# Editing a nanobody against a clostridial thioredoxin domain-containing protein

The target was a thioredoxin domain-containing protein from Clostridium sp.

Target sequence: MNKIVLITTKGCQGCHIMHCNIEQALENTKKKIEYVVKDIKYLTKDEKSKLNVSDFPTTLLYKDDKLTRQEVGTRPYIVIVRWFDIDFK

Starting nanobody binder, numbered sequentially rather than by an antibody scheme: QVQLQESGGGLVQTGGSLRLSCKASGRTSGIYSEAWSRQAPGKQREFVASIEADSGRPYYSGSVKGRFTVSRDNAKETVYLQMNDLKPEDSAVYYCAAYVLDPRNPSGLLNRYWGRGTQVTVSS

A model of the two together, with the target as the first chain:
Amino acid sequence: MNKIVLITTKGCQGCHIMHCNIEQALENTKKKIEYVVKDIKYLTKDEKSKLNVSDFPTTLLYKDDKLTRQEVGTRPYIVIVRWFDIDFK
Amino acid sequence: QVQLQESGGGLVQTGGSLRLSCKASGRTSGIYSEAWSRQAPGKQREFVASIEADSGRPYYSGSVKGRFTVSRDNAKETVYLQMNDLKPEDSAVYYCAAYVLDPRNPSGLLNRYWGRGTQVTVSS
Repeated sequence: MNKIVLITTKGCQGCHIMHCNIEQALENTKKKIEYVVKDIKYLTKDEKSKLNVSDFPTTLLYKDDKLTRQEVGTRPYIVIVRWFDIDFK
Repeated sequence: QVQLQESGGGLVQTGGSLRLSCKASGRTSGIYSEAWSRQAPGKQREFVASIEADSGRPYYSGSVKGRFTVSRDNAKETVYLQMNDLKPEDSAVYYCAAYVLDPRNPSGLLNRYWGRGTQVTVSS
């Protein structure tokens, strides 16, 4: 199971930009990937502690429930497609 | 570096229109996308619209969709925000931002640059 999670916060312009770029990356891959957008306020204290989310946007990639990538900031969609190619082979 | 200068703000009646401009200067060749945000007094800055520099693909917040149009003139390095059917709740300082690829950073991280803002006031 392939999953990408975008962790957002209130007022975060970069989160909207990364959301748009992730959507475009999903349009440009044949891989089946679940996409979840989650505001930081909905993470449990355990999740926040384990992930060390300190800045936004934060993007997480999971393969079979195992975290494979954690990135802060925005990226062009082609970089995100490259993440899919590497992490979701 | 990229510098951004907004213009076109002003006072307008409810139902009116304004067109904002954001001119980019400096190292503009790396601009991946540009965005508009706005901030009213006592509120957090909120996303309004964005446009990809290469494709011209636009994105809008739900509050402005159908009323605002973002566009880009690549020759002038200028992004526009056409604002129609303006409402008092659209009153804010409008900020332009650019998301710029840094060729020295192999991660592909986009650096964000803000303009100084332009005031839009919509009277009832």

Nothing was measured in a laboratory; every structure and outcome here is a computational prediction.

## Design 1: A35P and L109P

In the starting binder, the first baseline, Ala35 in CDR1 rested against target Gln13, and Leu109 in CDR3 against target Gly73 and Arg75. Both became proline, and what followed for predicted binding was impairment.

The binder docked differently, with Pro35 off the target and Pro109 against target Val36. Proline restricts the backbone and lacks an amide hydrogen, so either edit may have disturbed the binding surface.

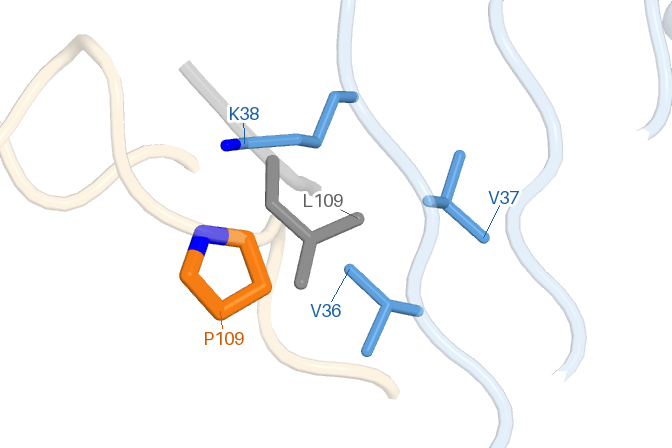
L109P near target Val36, Val37 and Lys38, with the old binder laid onto the new pose; close-ups show old side chains in gray, new ones in orange and target residues in blue. The close-ups each come from a single predicted structure, whose polar contacts are dashed; a bond that most other predictions lack is treated as absent in the text.

## Design 2: Y32R and G108D

Binder Tyr32 in CDR1 lay against target Pro76 and hydrogen-bonded to the backbone of target Tyr77. Gly108 in CDR3 grazed target Thr74, Arg75, Pro76 and Val79. For this binder, Y32R with G108D was predicted to hinder binding severely.

No reliable pose emerged. Arginine may have been a poor substitute for a ring against proline, or aspartate may have crowded the space beside glycine.

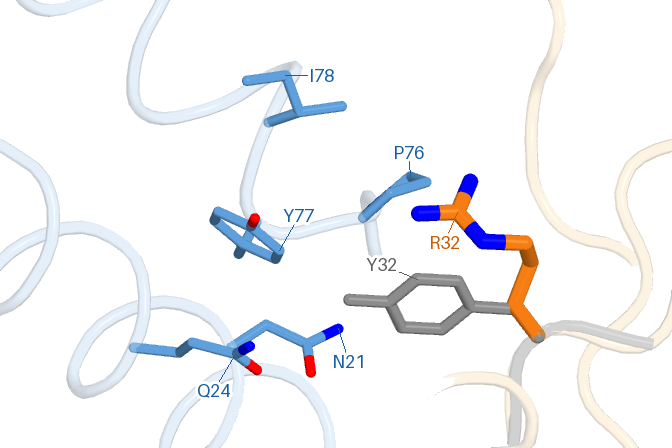
Y32R laid onto the baseline pose near target Pro76 and Tyr77.

## Design 3: Y99T, S107L and R112G

All three edits fell in CDR3. Binder Tyr99 lay against target Gln13, Gly14 and Ile17, hydrogen-bonding to Gln13 and the Gly14 backbone. Ser107 made a backbone hydrogen bond to target Arg75, and Arg112 brushed target Gln13 and Gly14. Calculations indicated that the edits strongly disfavored complex formation.

The binder could not be placed with confidence. Threonine probably could not span the helical surface that tyrosine covered, although the other edits may have contributed.

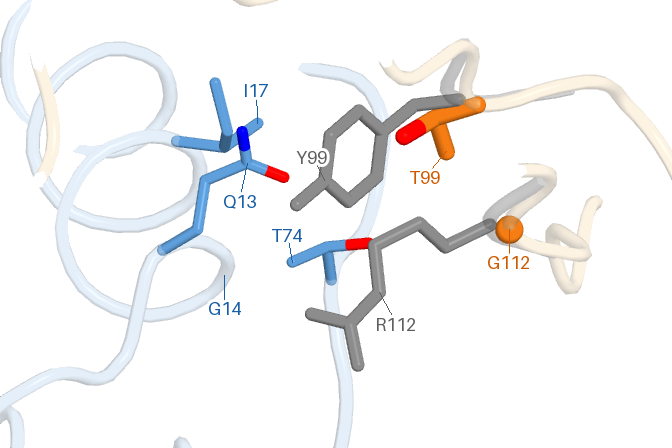
Y99T and R112G laid onto the baseline pose near target Gln13, Gly14 and Ile17.

## Design 4: D54A, L101I and L109A

Binder Asp54 in CDR2 had no lasting target contact. In CDR3, Leu101 grazed target Pro76, and Leu109 leaned on target Gly73 and Arg75. Together, the edits likely made a tighter binder than the baseline, according to the prediction.

Ala54 and Ile101 stayed clear of the target, while Ala109 only brushed target Thr74 and Arg75. A smaller side chain may have let CDR3 settle against this target loop, but no edit could be credited alone. This design became the baseline.

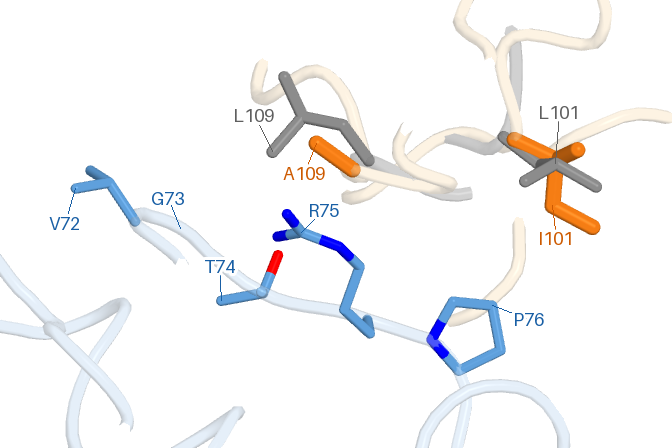
L109A and L101I beside the target segment from Val72 to Pro76.

## Design 5: S50L and L110N

Binder Ser50 in CDR2 lightly touched target Ile17. Leu110 in CDR3 nestled against target Thr74, Arg75 and Pro76, sharing a backbone-to-backbone hydrogen bond with Thr74. Computationally, the binder carrying S50L and L110N bound far less favorably than the baseline.

Its pose was unresolved. Asparagine could in principle keep the backbone bond, so lost nonpolar packing, or crowding by Leu50, seemed the likelier cause.

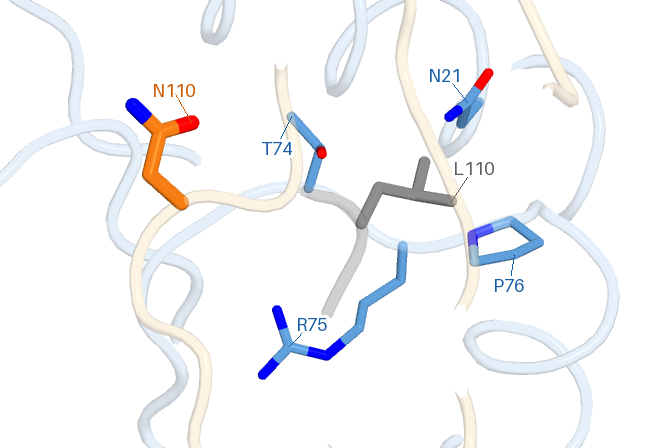
L110N laid onto the baseline pose near target Thr74, Arg75 and Pro76.

## Design 6: E52Q, R57T and L110W

In CDR2, binder Glu52 skimmed target Asn21 and Gln24, and Arg57 formed a salt bridge with target Glu27. Leu110 lay along the target's Thr74 loop. The binder was changed at all three, and a large impairment of predicted binding followed.

No dependable complex formed. Threonine could not supply the salt bridge, and tryptophan may have been too bulky for leucine's place.

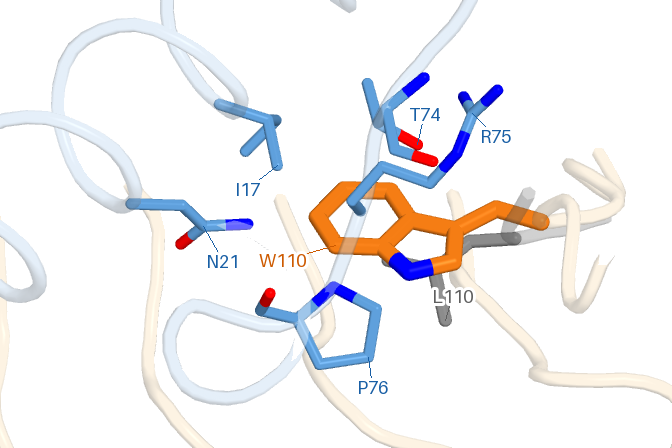
L110W laid onto the baseline pose near target Ile17, Thr74 and Pro76.

## Design 7: Y32W, A35P and Y59F

Binder Tyr32 met target Pro76 and Tyr77, Ala35 met target Gln13, and Tyr59 in CDR2 covered target Cys20. For this binder, the three edits were roughly binding-neutral in the prediction.

The pose nevertheless changed. Trp32 lay against target Thr8, Cys15, His16, His19 and Val37, Pro35 grazed target Glu23, and Phe59 contacted target Ile17 and Cys20. The large indole ring may have compensated by finding another surface, so the tie did not show that these edits suited the original pose. The baseline was kept.

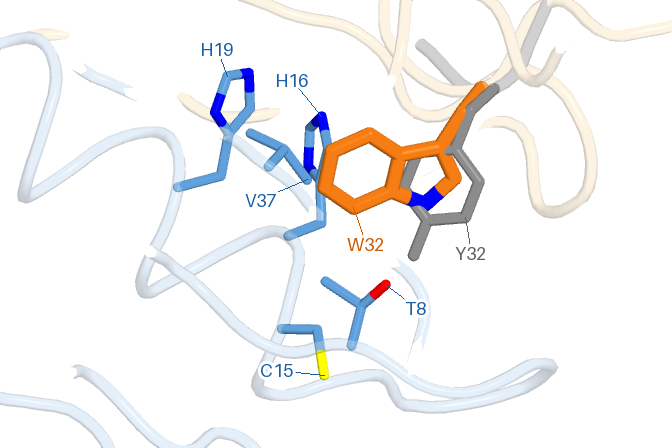
Y32W near target Cys15, His16 and His19, with the old binder laid onto the new pose.

## Design 8: S107T and G108Q

The backbone of binder Ser107 bonded to target Arg75, while Gly108 skirted target Thr74, Arg75 and Pro76. Calculations indicated that S107T with G108Q heavily disfavored complex formation.

The docking became uncertain. Threonine branches close to the backbone and glutamine lacks glycine's conformational freedom, so either may have distorted this stretch of CDR3.

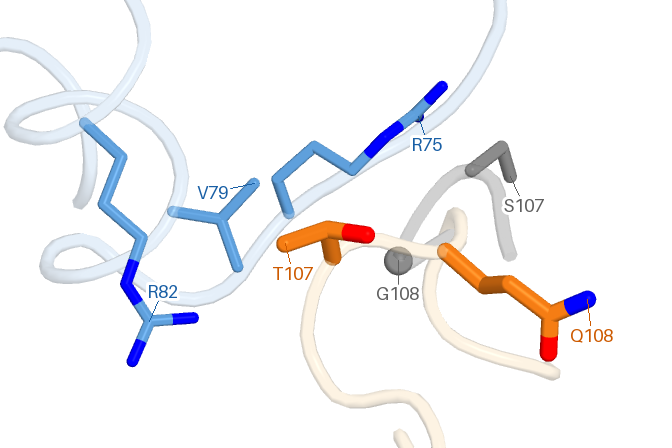
S107T and G108Q laid onto the baseline pose near target Arg75, Val79 and Arg82.

## Design 9: S55T and R112P

Binder Ser55 in CDR2 made no persistent target contact, and Arg112 in CDR3 just reached target Gln13 and Gly14. The pair of edits was predicted to make the binder tighter than the baseline.

Neither new residue engaged the target, and binder Ala35 lost its packing against Gln13, so the contacts did not explain the gain. Proline may have stiffened CDR3 in a useful shape, though its effect was not isolated. This design became the baseline, carrying the edits of design 4 as well.

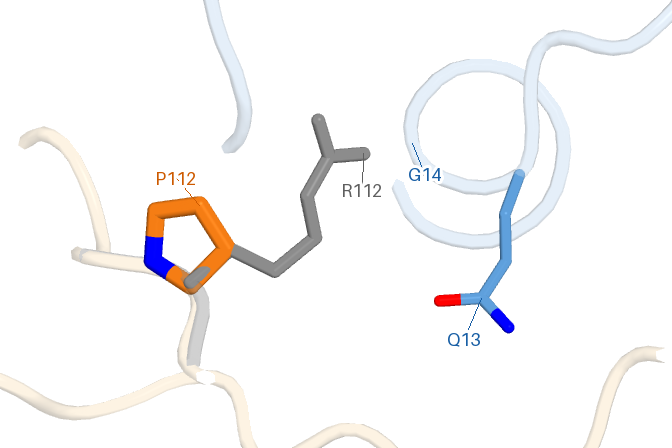
R112P near target Gln13 and Gly14.

## Design 10: Y32V, I101L and A109L

Binder Tyr32 held target Pro76 and Tyr77, Ile101 stood clear, and Ala109 now rested on target Arg75. Tyr32 became valine and the other two reverted to leucine. Computationally, this binder bound much less favorably than the baseline.

No trustworthy pose remained. Both leucines had been compatible with the starting complex, which cast suspicion on valine, with neither a ring nor a hydroxyl.

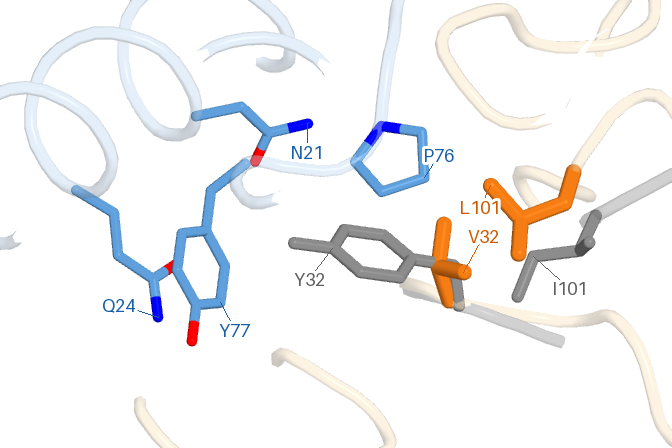
Y32V and I101L laid onto the baseline pose near target Pro76 and Tyr77.

## Design 11: S33G, S50Y and L110F

Binder Ser33 in CDR1 and Ser50 both brushed target Ile17, while Leu110 fitted against target Thr74, Arg75 and Pro76. What followed these edits was a steep fall in predicted binding.

In a different pose, Gly33 was off the target, Tyr50 met target Pro76 and Val79, and Phe110 met target Gln13. The added rings were possibly too large for the original interface.

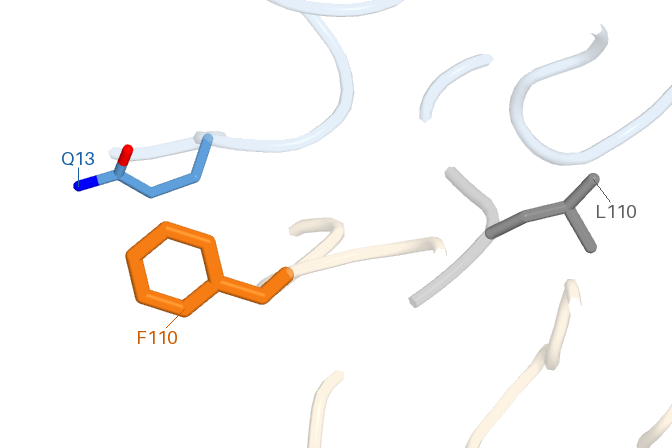
L110F near target Gln13, with the old binder laid onto the new pose.

## Design 12: Y32D, S33T and A109V

Binder Tyr32 contacted target Pro76 and Tyr77, Ser33 grazed target Ile17, and Ala109 adjoined target Arg75. For this binder, the edits were expected to hinder binding greatly.

No convincing arrangement was found. Short, charged aspartate probably could not reproduce tyrosine's packing, and the two branched replacements may have added strain.

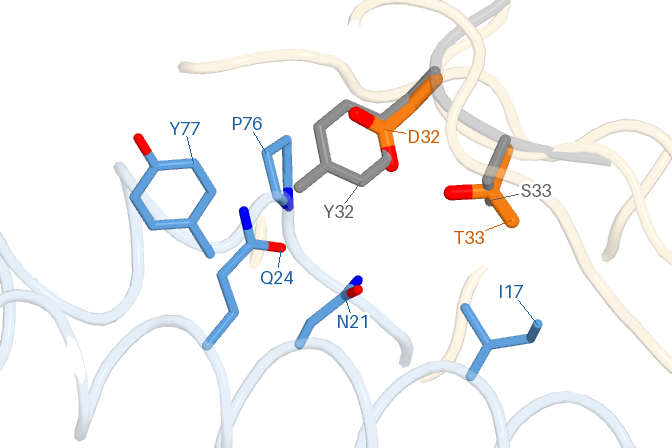
Y32D and S33T laid onto the baseline pose near target Ile17, Pro76 and Tyr77.

## Design 13: R57G and Y99N

Binder Arg57 lay along target Gln24 and paired with Glu27. Tyr99 covered target Gln13, Gly14 and Ile17, hydrogen-bonding to Gln13. Calculations indicated that R57G with Y99N sharply disfavored complex formation.

The pose could not be established. Losing the positive charge and the ring together probably loosened the grip on both ends of this target helix.

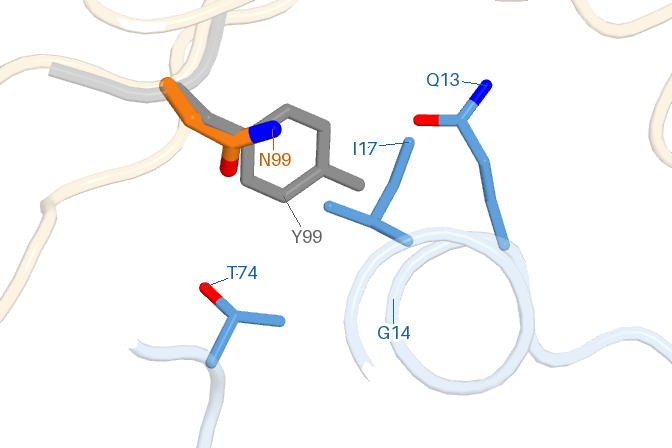
Y99N laid onto the baseline pose near target Gln13, Gly14 and Ile17.

## Design 14: Y32E and A97D

Binder Tyr32 sat against target Pro76 and bonded to Tyr77, while Ala97 in CDR3 lightly met target Gln13. The two acidic edits likely made the modelled binder far looser than the baseline.

It had no credible pose. Carboxylates are costly to remove from water, and these may have lacked compensating partners.

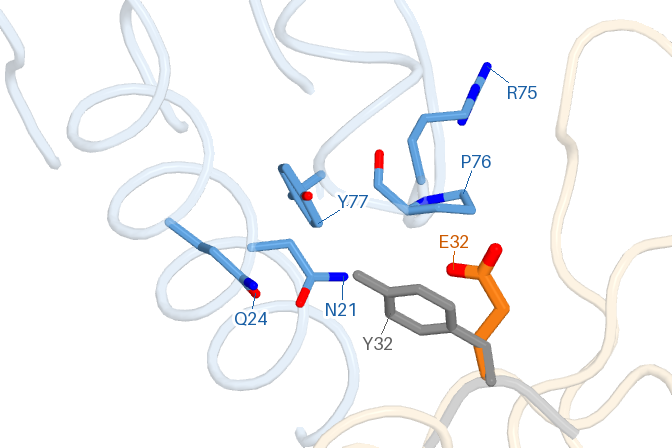
Y32E laid onto the baseline pose near target Arg75, Pro76 and Tyr77.

## Design 15: Y99M and G108A

Binder Tyr99 spanned target Gln13, Gly14 and Ile17, and Gly108 skimmed the target's Thr74 loop. Computationally, the binder carrying Y99M and G108A bound far worse than the baseline.

Its placement was unreliable. Methionine kept hydrophobic bulk but lacked the flat ring and hydroxyl, and even a methyl group may have been too much at binder position 108.

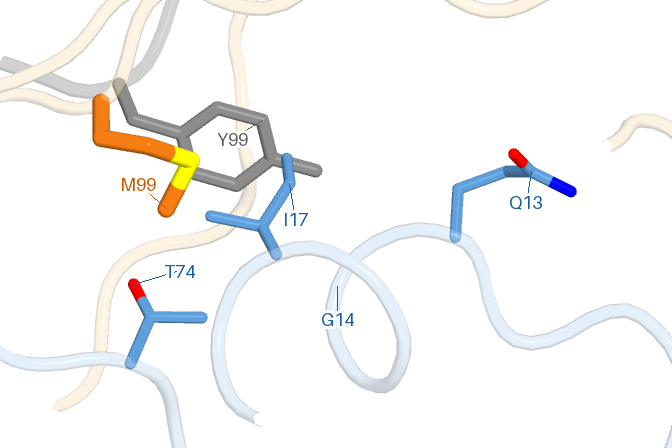
Y99M near target Gln13, Gly14 and Ile17.

## Design 16: G30Y and R104S

Neither binder Gly30 in CDR1 nor Arg104 in CDR3 held a consistent target contact. Changing them had essentially no net effect on predicted binding.

Tyr30 and Ser104 also stayed away from the target, which probably explained why such different side chains were tolerated. The edits were not carried forward.

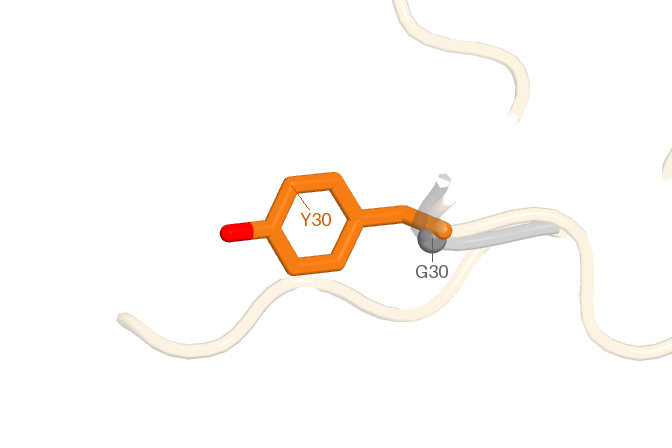
G30Y, with no target residue close enough to be drawn.

## Design 17: R57N and Y99R

Binder Arg57 engaged target Gln24 and Glu27, and Tyr99 engaged target Gln13, Gly14 and Ile17. For this binder, R57N with Y99R was computed to hinder binding severely.

The pose shifted, leaving Asn57 grazing target His16 and Arg99 in a salt bridge with target Glu23. The new ion pair apparently could not repay the loss of the original one and of tyrosine's packing.

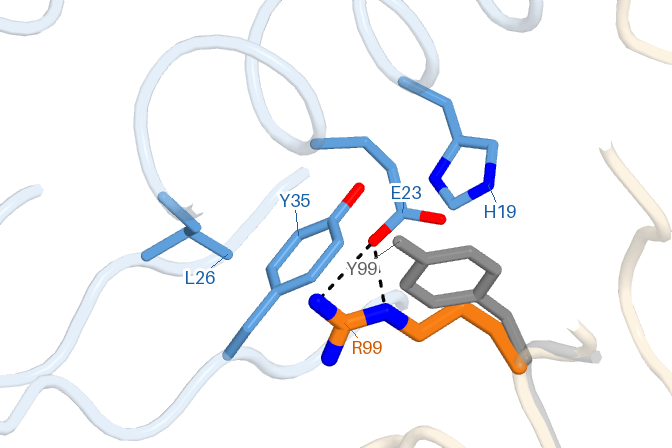
Y99R near target His19, Glu23 and Leu26, with the old binder laid onto the new pose.

## Design 18: Y59W, Y99V and S107T

Binder Tyr59 lay over target Cys20, Tyr99 over target Gln13, Gly14 and Ile17, and Ser107 bonded through its backbone to target Arg75. Calculations indicated that the edits strongly disfavored complex formation.

No pose was well supported. Valine probably left tyrosine's place underfilled, although the larger Trp59 or branched Thr107 could also have interfered.

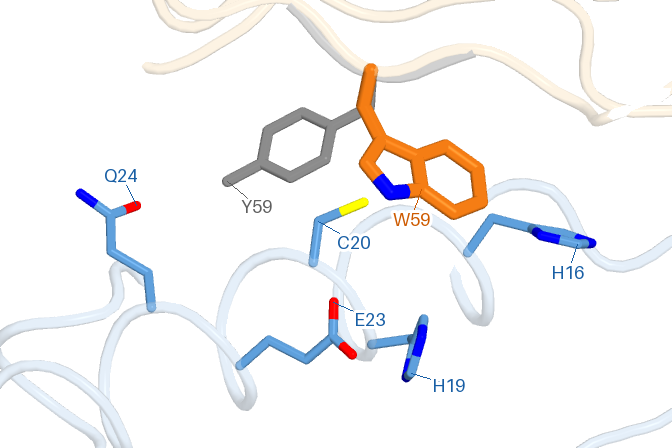
Y59W laid onto the baseline pose near target His16, Cys20 and Glu23.

## What the predictions favored

Design 9 was the best overall, carrying D54A, S55T, L101I, L109A and R112P. It was predicted to bind far better than the starting nanobody, through a confidently modelled interface.

Final sequence: QVQLQESGGGLVQTGGSLRLSCKASGRTSGIYSEAWSRQAPGKQREFVASIEAATGRPYYSGSVKGRFTVSRDNAKETVYLQMNDLKPEDSAVYYCAAYVIDPRNPSGALNPYWGRGTQVTVSS

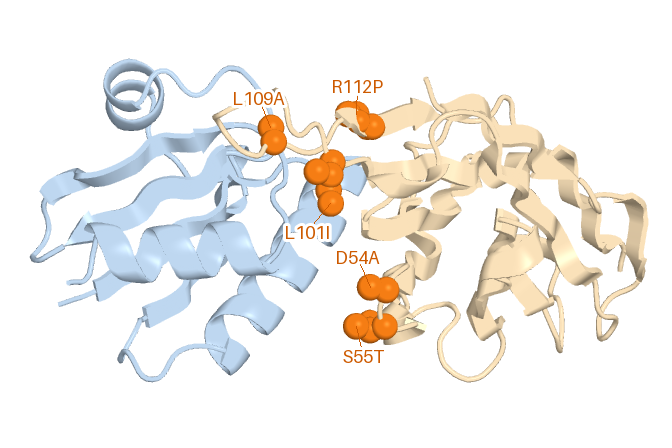
The final complex, with the target in pale blue, the binder in pale orange and side chains that differ from the start as orange spheres.

Because edits always came in groups, each positional preference was an inference. Along the target helix, the predictions favored binder Tyr99, with a ring for Gly14 and Ile17 and a hydrogen bond to Gln13. They also favored an aromatic Tyr59 over Cys20 and a long, positive Arg57 reaching Glu27. The binder framework added untested contacts: Ser37 and Trp114 with target Gln13, Gln44 with Lys10, and Phe47 with His16.

Around target Thr74 to Tyr77, the predictions favored binder Tyr32 for packing and hydrogen bonding, and Leu110 as a medium-sized aliphatic side chain with a backbone bond to Thr74. Between these contacts, small Ser107, Gly108 and Ala109 suited the close approach to target Arg75.

The predictions argued against replacing Tyr99 or Arg57, putting nonaromatic residues at binder position 32, making position 110 polar or aromatic, and enlarging positions 50, 107 or 108. Both predicted gains came from editing the margins of the interface while leaving its main anchors intact.